A nanobody against a bacterial DUF374 domain-containing protein

The surface this nanobody covers consists of a stretch of helix and the loops beside it. The helix offers small and greasy side chains next to a lysine, while the loops are largely polar. The target is a bacterial DUF374 domain-containing protein, and the sequence may represent just one domain of it. All structures and binding outcomes here come from computation, and none has been measured.

Target: MKIRSPFLVKTLGFTIACFVRSWISTIFYRYMPETINYDPNQPNLKNRYIYIFWHENLLMPAYHYGNPNISVLISNHSDGEMIAQACKHLGFSLVRGSSTRGGIEAMRNMVKLSKAGGHIAITPDGPKGPRGVIQQGVIYLAAKTGLPIIPLGFAYSSVKRANSWDKFVIPNPFSKVIMVTTPEINIPPEIDKDSLQHHLDHVQNELDRATSIAESILLGKMNKVA

Starting nanobody: QVQLQESGGGLVQPGGSLRLSCAASGSIDSIVLMGWYRQVPGKERELVATINGYDNTYFADSARGRFTISRGNAKNTVYLQMNNLKPEDTAVYYCWSFLDTDGPPDTWGQGTQVTVSS

Structure prediction before any mutation:
Amino acid sequence: MKIRSPFLVKTLGFTIACFVRSWISTIFYRYMPETINYDPNQPNLKNRYIYIFWHENLLMPAYHYGNPNISVLISNHSDGEMIAQACKHLGFSLVRGSSTRGGIEAMRNMVKLSKAGGHIAITPDGPKGPRGVIQQGVIYLAAKTGLPIIPLGFAYSSVKRANSWDKFVIPNPFSKVIMVTTPEINIPPEIDKDSLQHHLDHVQNELDRATSIAESILLGKMNKVA
Amino acid sequence: QVQLQESGGGLVQPGGSLRLSCAASGSIDSIVLMGWYRQVPGKERELVATINGYDNTYFADSARGRFTISRGNAKNTVYLQMNNLKPEDTAVYYCWSFLDTDGPPDTWGQGTQVTVSS
Repeated sequence: MKIRSPFLVKTLGFTIACFVRSWISTIFYRYMPETINYDPNQPNLKNRYIYIFWHENLLMPAYHYGNPNISVLISNHSDGEMIAQACKHLGFSLVRGSSTRGGIEAMRNMVKLSKAGGHIAITPDGPKGPRGVIQQGVIYLAAKTGLPIIPLGFAYSSVKRANSWDKFVIPNPFSKVIMVTTPEINIPPEIDKDSLQHHLDHVQNELDRATSIAESILLGKMNKVA
Repeated sequence: QVQLQESGGGLVQPGGSLRLSCAASGSIDSIVLMGWYRQVPGKERELVATINGYDNTYFADSARGRFTISRGNAKNTVYLQMNNLKPEDTAVYYCWSFLDTDGPPDTWGQGTQVTVSS
């Protein structure tokens, strides 16, 4: 259908935006830190962090943190441009590295952000996957910035998944989303070949563990004292 | 795309105060952080303070406690209130912003001179 009336186009755009915000507002999102509260929205937070989560889980952090008070730098958006455009239409903002300049420029931009007091968010299995496998860039970023890594694990009661390399998650209306953070991971400033694999395994295990904890909480198999 | 205009620099005696202003124009929706760096001749620019769109602030150790940073009602203006100024605060102060763009990740103002001298 071809819409030529400026009034109809503006009305349709507003209606779509209202529908999408209503969709997201029906989702019961709960943050349950395993130990320390790492929420970047805390007042007077002095510490800065590198938040990591699987690329499939990007929607909820982009909504929750992209609007209020944190800048999220995503290392790239290779085949995710449609998702990025959708987030922009929803009023969310994503900070991402240049798709035309490669990982070195994205790394430099993330280091610059951290030195200016920004938090960093990164999807360590992007841009190409494999899905759910940590890539080494996050380790070097942590070493170079000195910022601790905070793993974010997600569980969903009901979802749709896009037909994409990352099987991107879209939570259904009125569903629950549990987000768990596990304790910070510190990476020393000097990384050799032997220690790199150790750090990769550790970060991988913690991100997987955060996911498992979130799933257990969602299924009622684990309760947090707090 | 984003242009930054500083004002408020000048000469002040030790112990005095100055308030710097920075107004952003252009594609201001791309701004992630705004803030201030300073540069003493012959040295690299150093961070002073930053603020995001929800008034969360960050300060370098040299500024913490003496300086405050705030946003104006217009959302595109940032203020640096500098109190108890010392001679070592003498520098060119640059407004700076970090941007969400495919182009360069940040932009700078032209700078404003702050001189603390008796």

Residues are numbered sequentially along each chain, without an antibody numbering scheme. In the starting model, the binder's Leu33, Leu47, Thr50, Tyr58 and Trp96 gather around target Ala116, and its Phe98 lies against Asn109, Lys112 and Leu113 of the same helix. Binder Asp106 forms a salt bridge with that lysine. Every mutation is in the binder, and each variant is built from and compared with the incumbent, the best design so far.

1. Asn56Thr/Asp100Tyr/Pro105Gln is expected to reduce affinity. In the incumbent, Asn56 of CDR2 only grazes target Pro40 and Asn69, while in CDR3 Asp100 rests on target Leu94 and Pro105 on target Asn109. The variant cannot be placed reliably, so its new contacts are unknown and no single mutation can be blamed.

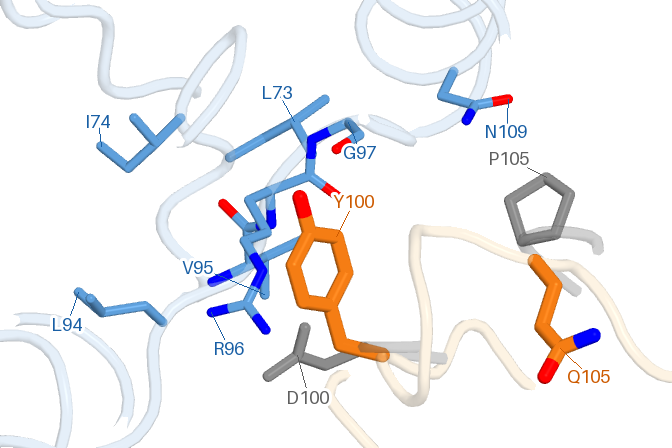
Asp100Tyr and Pro105Gln overlaid on the earlier pose near target Leu94, Arg96 and Asn109, with old side chains gray, new ones orange and target residues blue. Dashes in these pictures mark polar contacts in a single prediction; a bond that most other predictions lack is treated as absent in the text.

2. With Pro105Gln alone, the nanobody is predicted to bind much more weakly. Proline restricts the backbone as well as touching target Asn109, so a flexible glutamine may loosen CDR3. No dependable pose emerges to check this, or to explain why the loss exceeds that of variant 1.

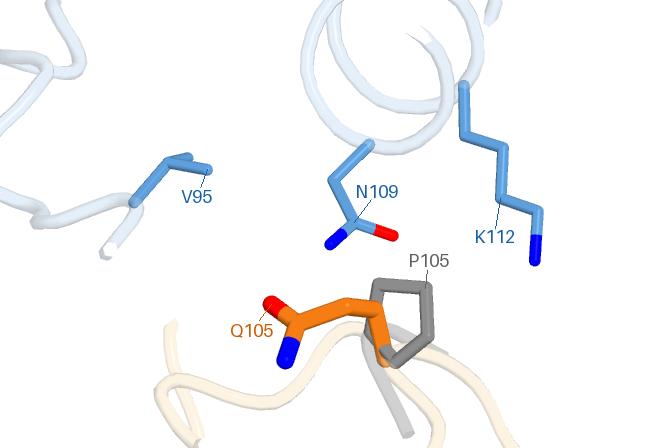
Pro105Gln with target Val95, Asn109 and Lys112.

3. Thr50Ile/Tyr58Ser/Asp100Leu is expected to hurt badly. Isoleucine lacks the hydroxyl with which Thr50 of CDR2 hydrogen-bonds to the target's Ala116 backbone. Serine is far smaller than Tyr58, which covers target Arg48, Ala116 and Gly117, and leucine removes the charge beside target Leu94. Any of these could matter, and the binding mode is unresolved.

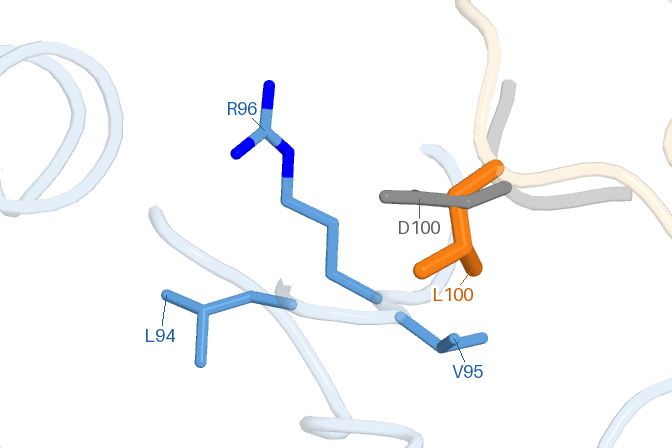
Asp100Leu superimposed on the earlier pose beside target Leu94, Val95 and Arg96.

4. The Asn56Tyr variant is predicted to bind more weakly. Asparagine makes only glancing contact with target Pro40 and Asn69, and a ring could in principle reach more surface. The model finds no convincing placement, however, so a lightly engaged position does not necessarily welcome an aromatic.

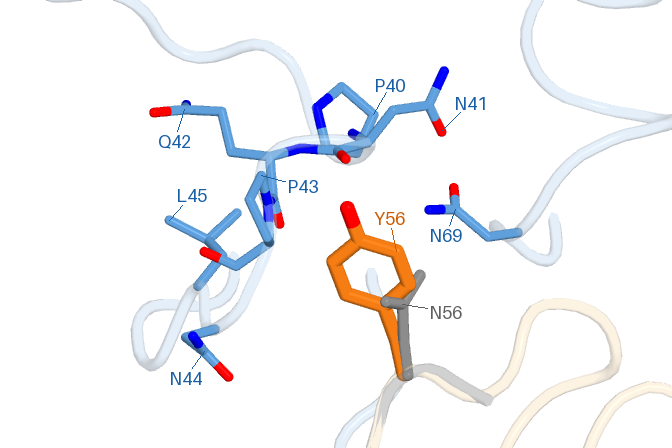
Asn56Tyr overlaid on the earlier pose near target Pro40, Asn41 and Asn69.

5. For Tyr58Glu/Asp100Glu/Asp102Gly, affinity is expected to fall sharply. The mutations replace the ring lying on target Arg48, Ala116 and Gly117, lengthen the acid beside target Leu94, and remove a CDR3 acid that brushes target Arg96. With the complex uncertain, their effects cannot be separated.

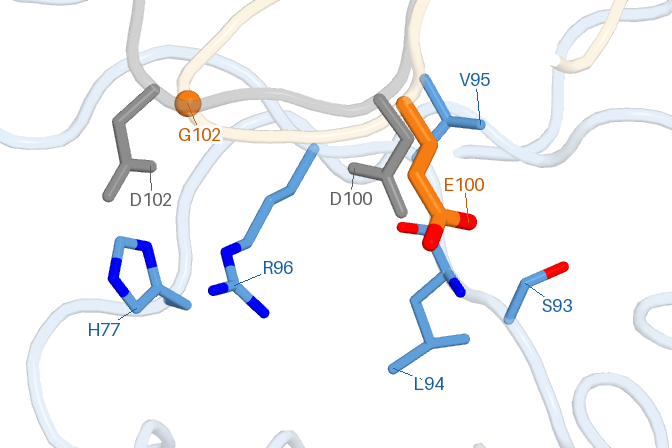
Asp100Glu and Asp102Gly set on the earlier pose near target Ser93, Leu94 and Arg96.

6. Asn56Leu is expected to reduce affinity greatly. Leucine is close to asparagine in size but cannot hydrogen-bond through its side chain. Taken with variant 4, this suggests that the polar loops around target Pro40 and Asn69 do not reward added hydrophobic surface, although there is no reliable pose to confirm it.

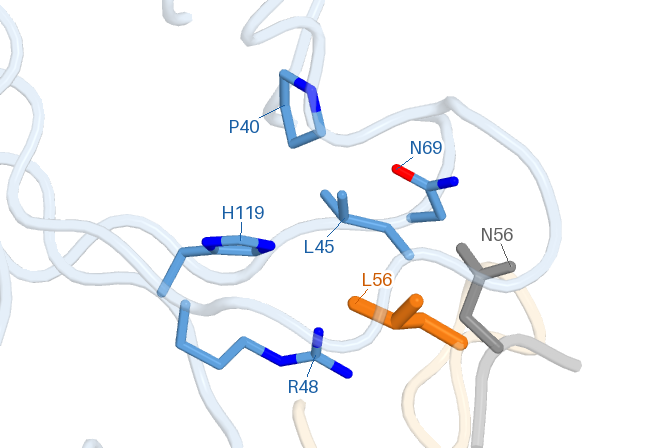
Asn56Leu placed on the earlier pose among target Pro40, Arg48, Asn69 and His119.

7. Asp100Trp gives a variant predicted to bind far more weakly. Aspartate's contact with target Leu94 might seem to invite a greasy replacement, but target Arg96 is also nearby. Excess bulk and lost charge are both plausible causes, and the variant's position is too uncertain to distinguish them.

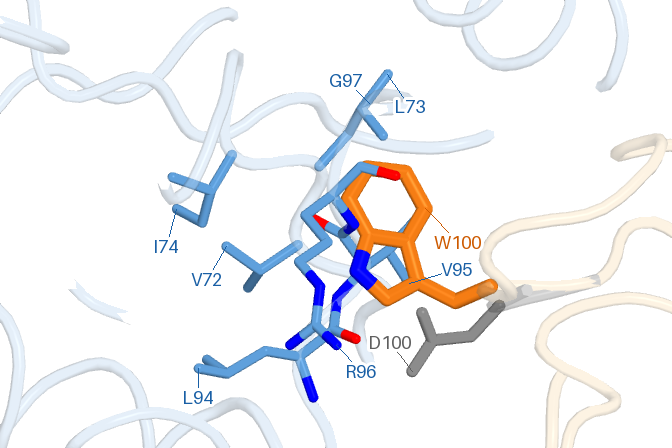
Asp100Trp overlaid on the earlier pose near target Leu73, Leu94 and Arg96.

8. Asn56Arg/Thr57Ser/Pro105Tyr is expected to hurt substantially. Asn56 and Thr57 only skim the target, the latter at Arg48, whereas Pro105 sits against target Asn109. No trustworthy complex results. Variant 2 makes the missing proline a suspect, and the two CDR2 mutations cannot be judged on this evidence.

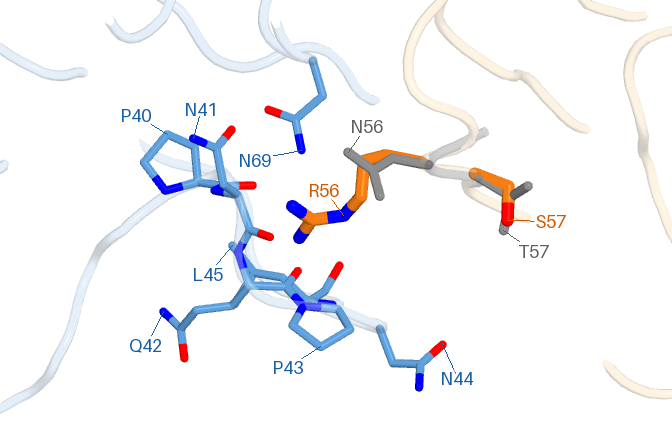
Asn56Arg and Thr57Ser superimposed on the earlier pose near target Pro40, Asn41 and Asn69.

9. From Thr50Gly, a large reduction in affinity is expected. Glycine has no side chain to hydrogen-bond to the target's Ala116 backbone, and the variant has no well-defined pose. Isoleucine in variant 3 also lacked the hydroxyl, which is consistent with this bond being an anchor, though glycine also removes bulk and stiffness.

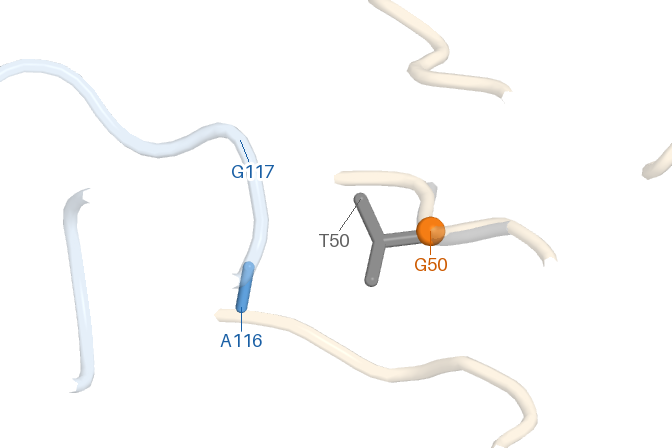
Thr50Gly on the earlier pose, facing target Ala116 and Gly117.

10. Tyr58Asp is predicted to bind much more weakly. An acid might be thought to suit target Arg48, but tyrosine spreads a flat face across that residue, Ala116 and Gly117. The model cannot settle on a complex. Since serine and glutamate here also appeared in heavy predicted losses, broad packing probably matters more than charge.

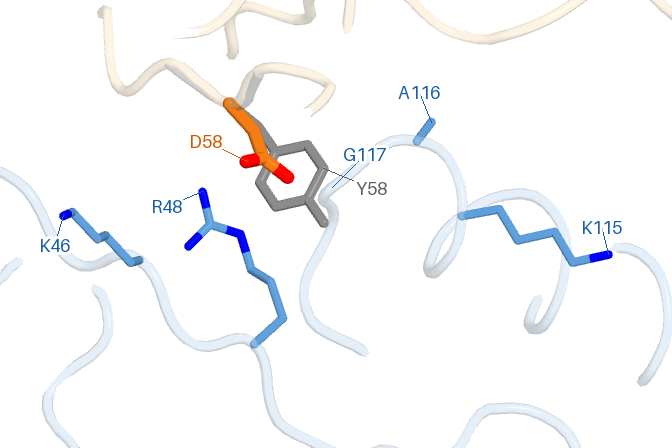
Tyr58Asp overlaid on the earlier pose near target Arg48, Ala116 and Gly117.

11. Together, Leu33Phe/Tyr58Met/Pro105Phe are expected to hurt severely. Leu33 of CDR1 fits against target Leu113 and Ala116, where a ring may be too large. The other mutations remove the tyrosine over target Arg48 and the proline on target Asn109, both already sensitive positions. Without a credible pose the blame cannot be divided, and the starting design remains the incumbent.

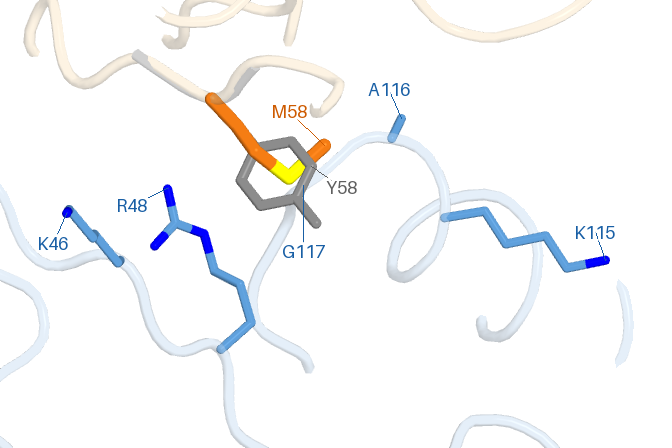
Tyr58Met set on the earlier pose near target Arg48, Ala116 and Gly117.

12. Asp100Glu is expected to enhance affinity. Glutamate keeps aspartate's contact with target Leu94 and adds salt bridges to target Lys88 and Arg96, probably because the extra methylene brings the charge within reach. The same mutation was part of variant 5, whose predicted loss therefore seems to stem from its companions. This variant becomes the incumbent.

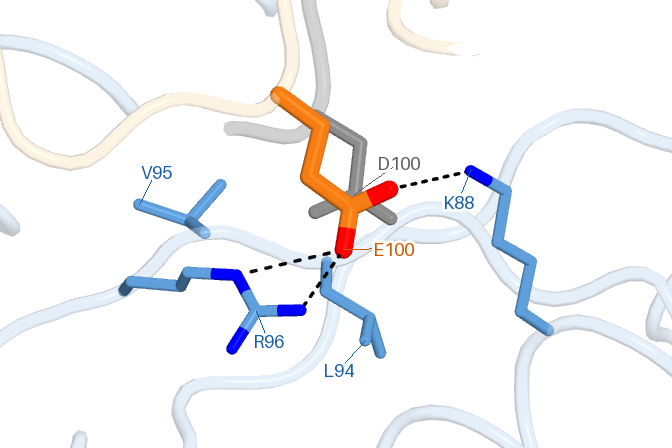
Asp100Glu with target Lys88, Leu94, Val95 and Arg96.

13. The Asp29Glu/Leu33Met/Asn52Asp variant is predicted to bind more weakly. In CDR1, Asp29 has a backbone hydrogen bond to target Lys88, whereas Glu29 has no consistent contact. Met33 touches target Leu113 and Ala116 just as leucine does, and position 52 in CDR2 stays at the fringe of target Pro68 and Asn69. The lost bond is a possible cause, but it is not isolated, and these mutations are dropped.

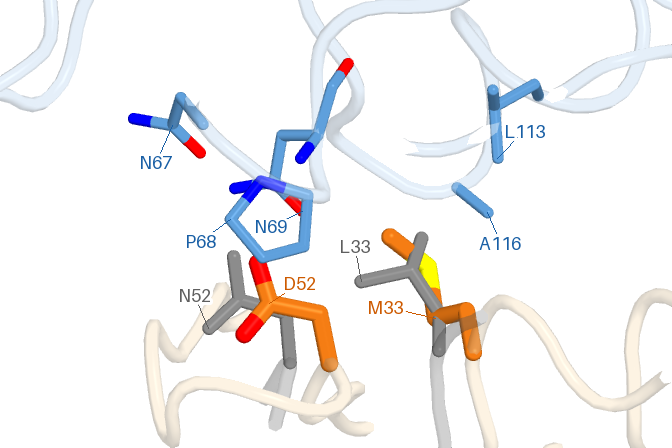
Leu33Met and Asn52Asp with target Pro68, Asn69, Leu113 and Ala116.

14. Tyr54Arg is expected to help. In the incumbent, this CDR2 tyrosine lies against target Asn67 and Gly91. Arginine instead hydrogen-bonds to target Asn41 and the backbone of target His64, and leans on target Asn69. A long, flexible hydrogen-bond donor seems well suited to the oxygen atoms where this helix meets the loops. The new incumbent carries both Arg54 and Glu100.

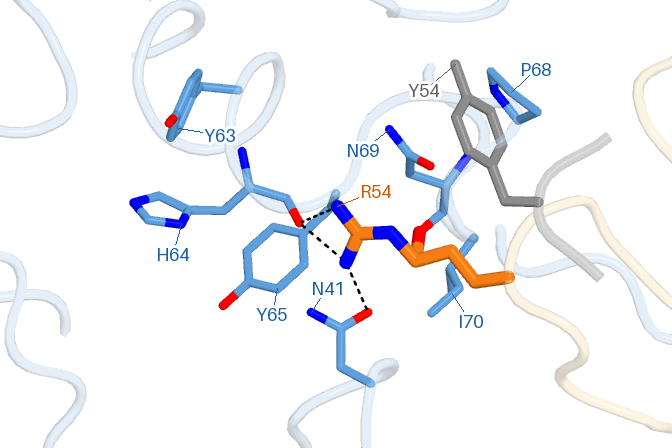
Tyr54Arg with target Asn41, His64 and Asn69.

15. With Val32Pro, affinity is expected to drop steeply. Val32 of CDR1 contacts target Ser93 and Leu113, while proline holds no lasting contact. The effect spreads: binder Leu33 leaves target Leu113, and binder Asp106 no longer packs against target Lys112, although binder Glu100 gains target Val95. Proline probably distorts CDR1 and shifts the grip on the helix. The incumbent stands.

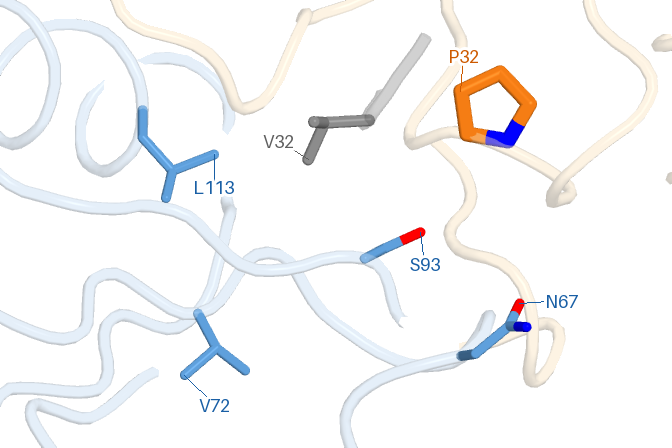
Val32Pro with target Asn67, Val72, Ser93 and Leu113.

16. Asn52Asp/Asn56Arg/Thr101Tyr is predicted to bind more tightly. In the incumbent, Asn56 hydrogen-bonds to target Arg48 and His119. Arg56 instead bonds to target Asn41 and the Tyr65 backbone while resting on His119. Binder Arg54 gains a bond to the target's Tyr63 backbone and contact with its Tyr65 and Gly66. Asp52 remains marginal, and in CDR3 Tyr101 loses threonine's faint contact with target Arg96. The contacts point toward Arg56, but no variant isolates it, and both it and Asp52 appeared in earlier losing combinations. All three mutations are carried forward.

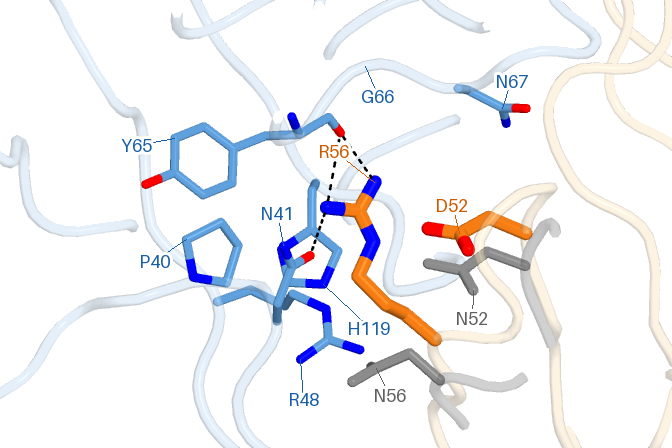
Asn56Arg and Asn52Asp with target Asn41, Arg48, Tyr65, Asn67 and His119.

Variant 16 is the best design overall. It carries Asn52Asp/Tyr54Arg/Asn56Arg/Asp100Glu/Thr101Tyr, has a confidently modelled interface, and is predicted to bind far more tightly than the start.

Final nanobody: QVQLQESGGGLVQPGGSLRLSCAASGSIDSIVLMGWYRQVPGKERELVATIDGRDRTYFADSARGRFTISRGNAKNTVYLQMNNLKPEDTAVYYCWSFLEYDGPPDTWGQGTQVTVSS

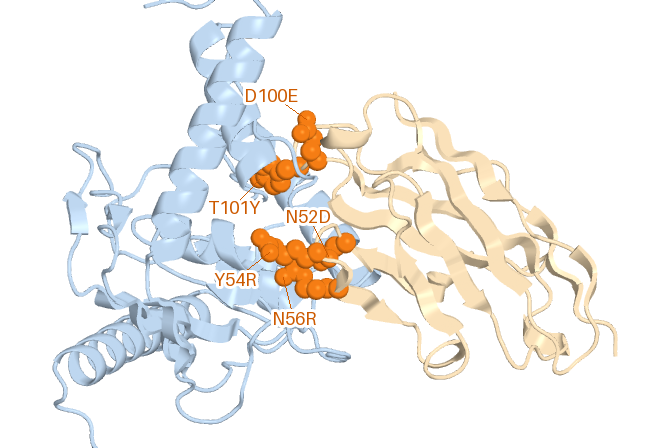
The final complex, with the target pale blue, the binder pale orange and side chains that differ from the start as orange spheres.

The predictions favor a binder that preserves its fit to the helix from target Asn109 to Ala116. That means hydrophobic binder side chains at Leu33, Leu47, Trp96 and Phe98, a hydroxyl at Thr50 for the target's Ala116 backbone, and an acid at Asp106 for target Lys112. Binder Tyr58 supplies a broad ring over target Arg48 and Gly117, and Pro105 a rigid contact with target Asn109. Among these, single mutations support Thr50, Tyr58 and Pro105, while the case for the others rests mainly on modelled contacts.

At the polar edge, the predictions favor long hydrogen-bond donors. Binder Arg54 reaches the backbone of target Tyr63, His64 and Gly66, and Arg56, less directly tested, reaches target Asn41 and the Tyr65 backbone. Glutamate is preferred at binder position 100, although its salt bridges to target Lys88 and Arg96 are not among the final model's contacts.

The changes to avoid, by these predictions, are proline at binder position 32, leucine or tyrosine at 56, tryptophan at 100, and removal of the hydroxyl at 50, the ring at 58 or the proline at 105.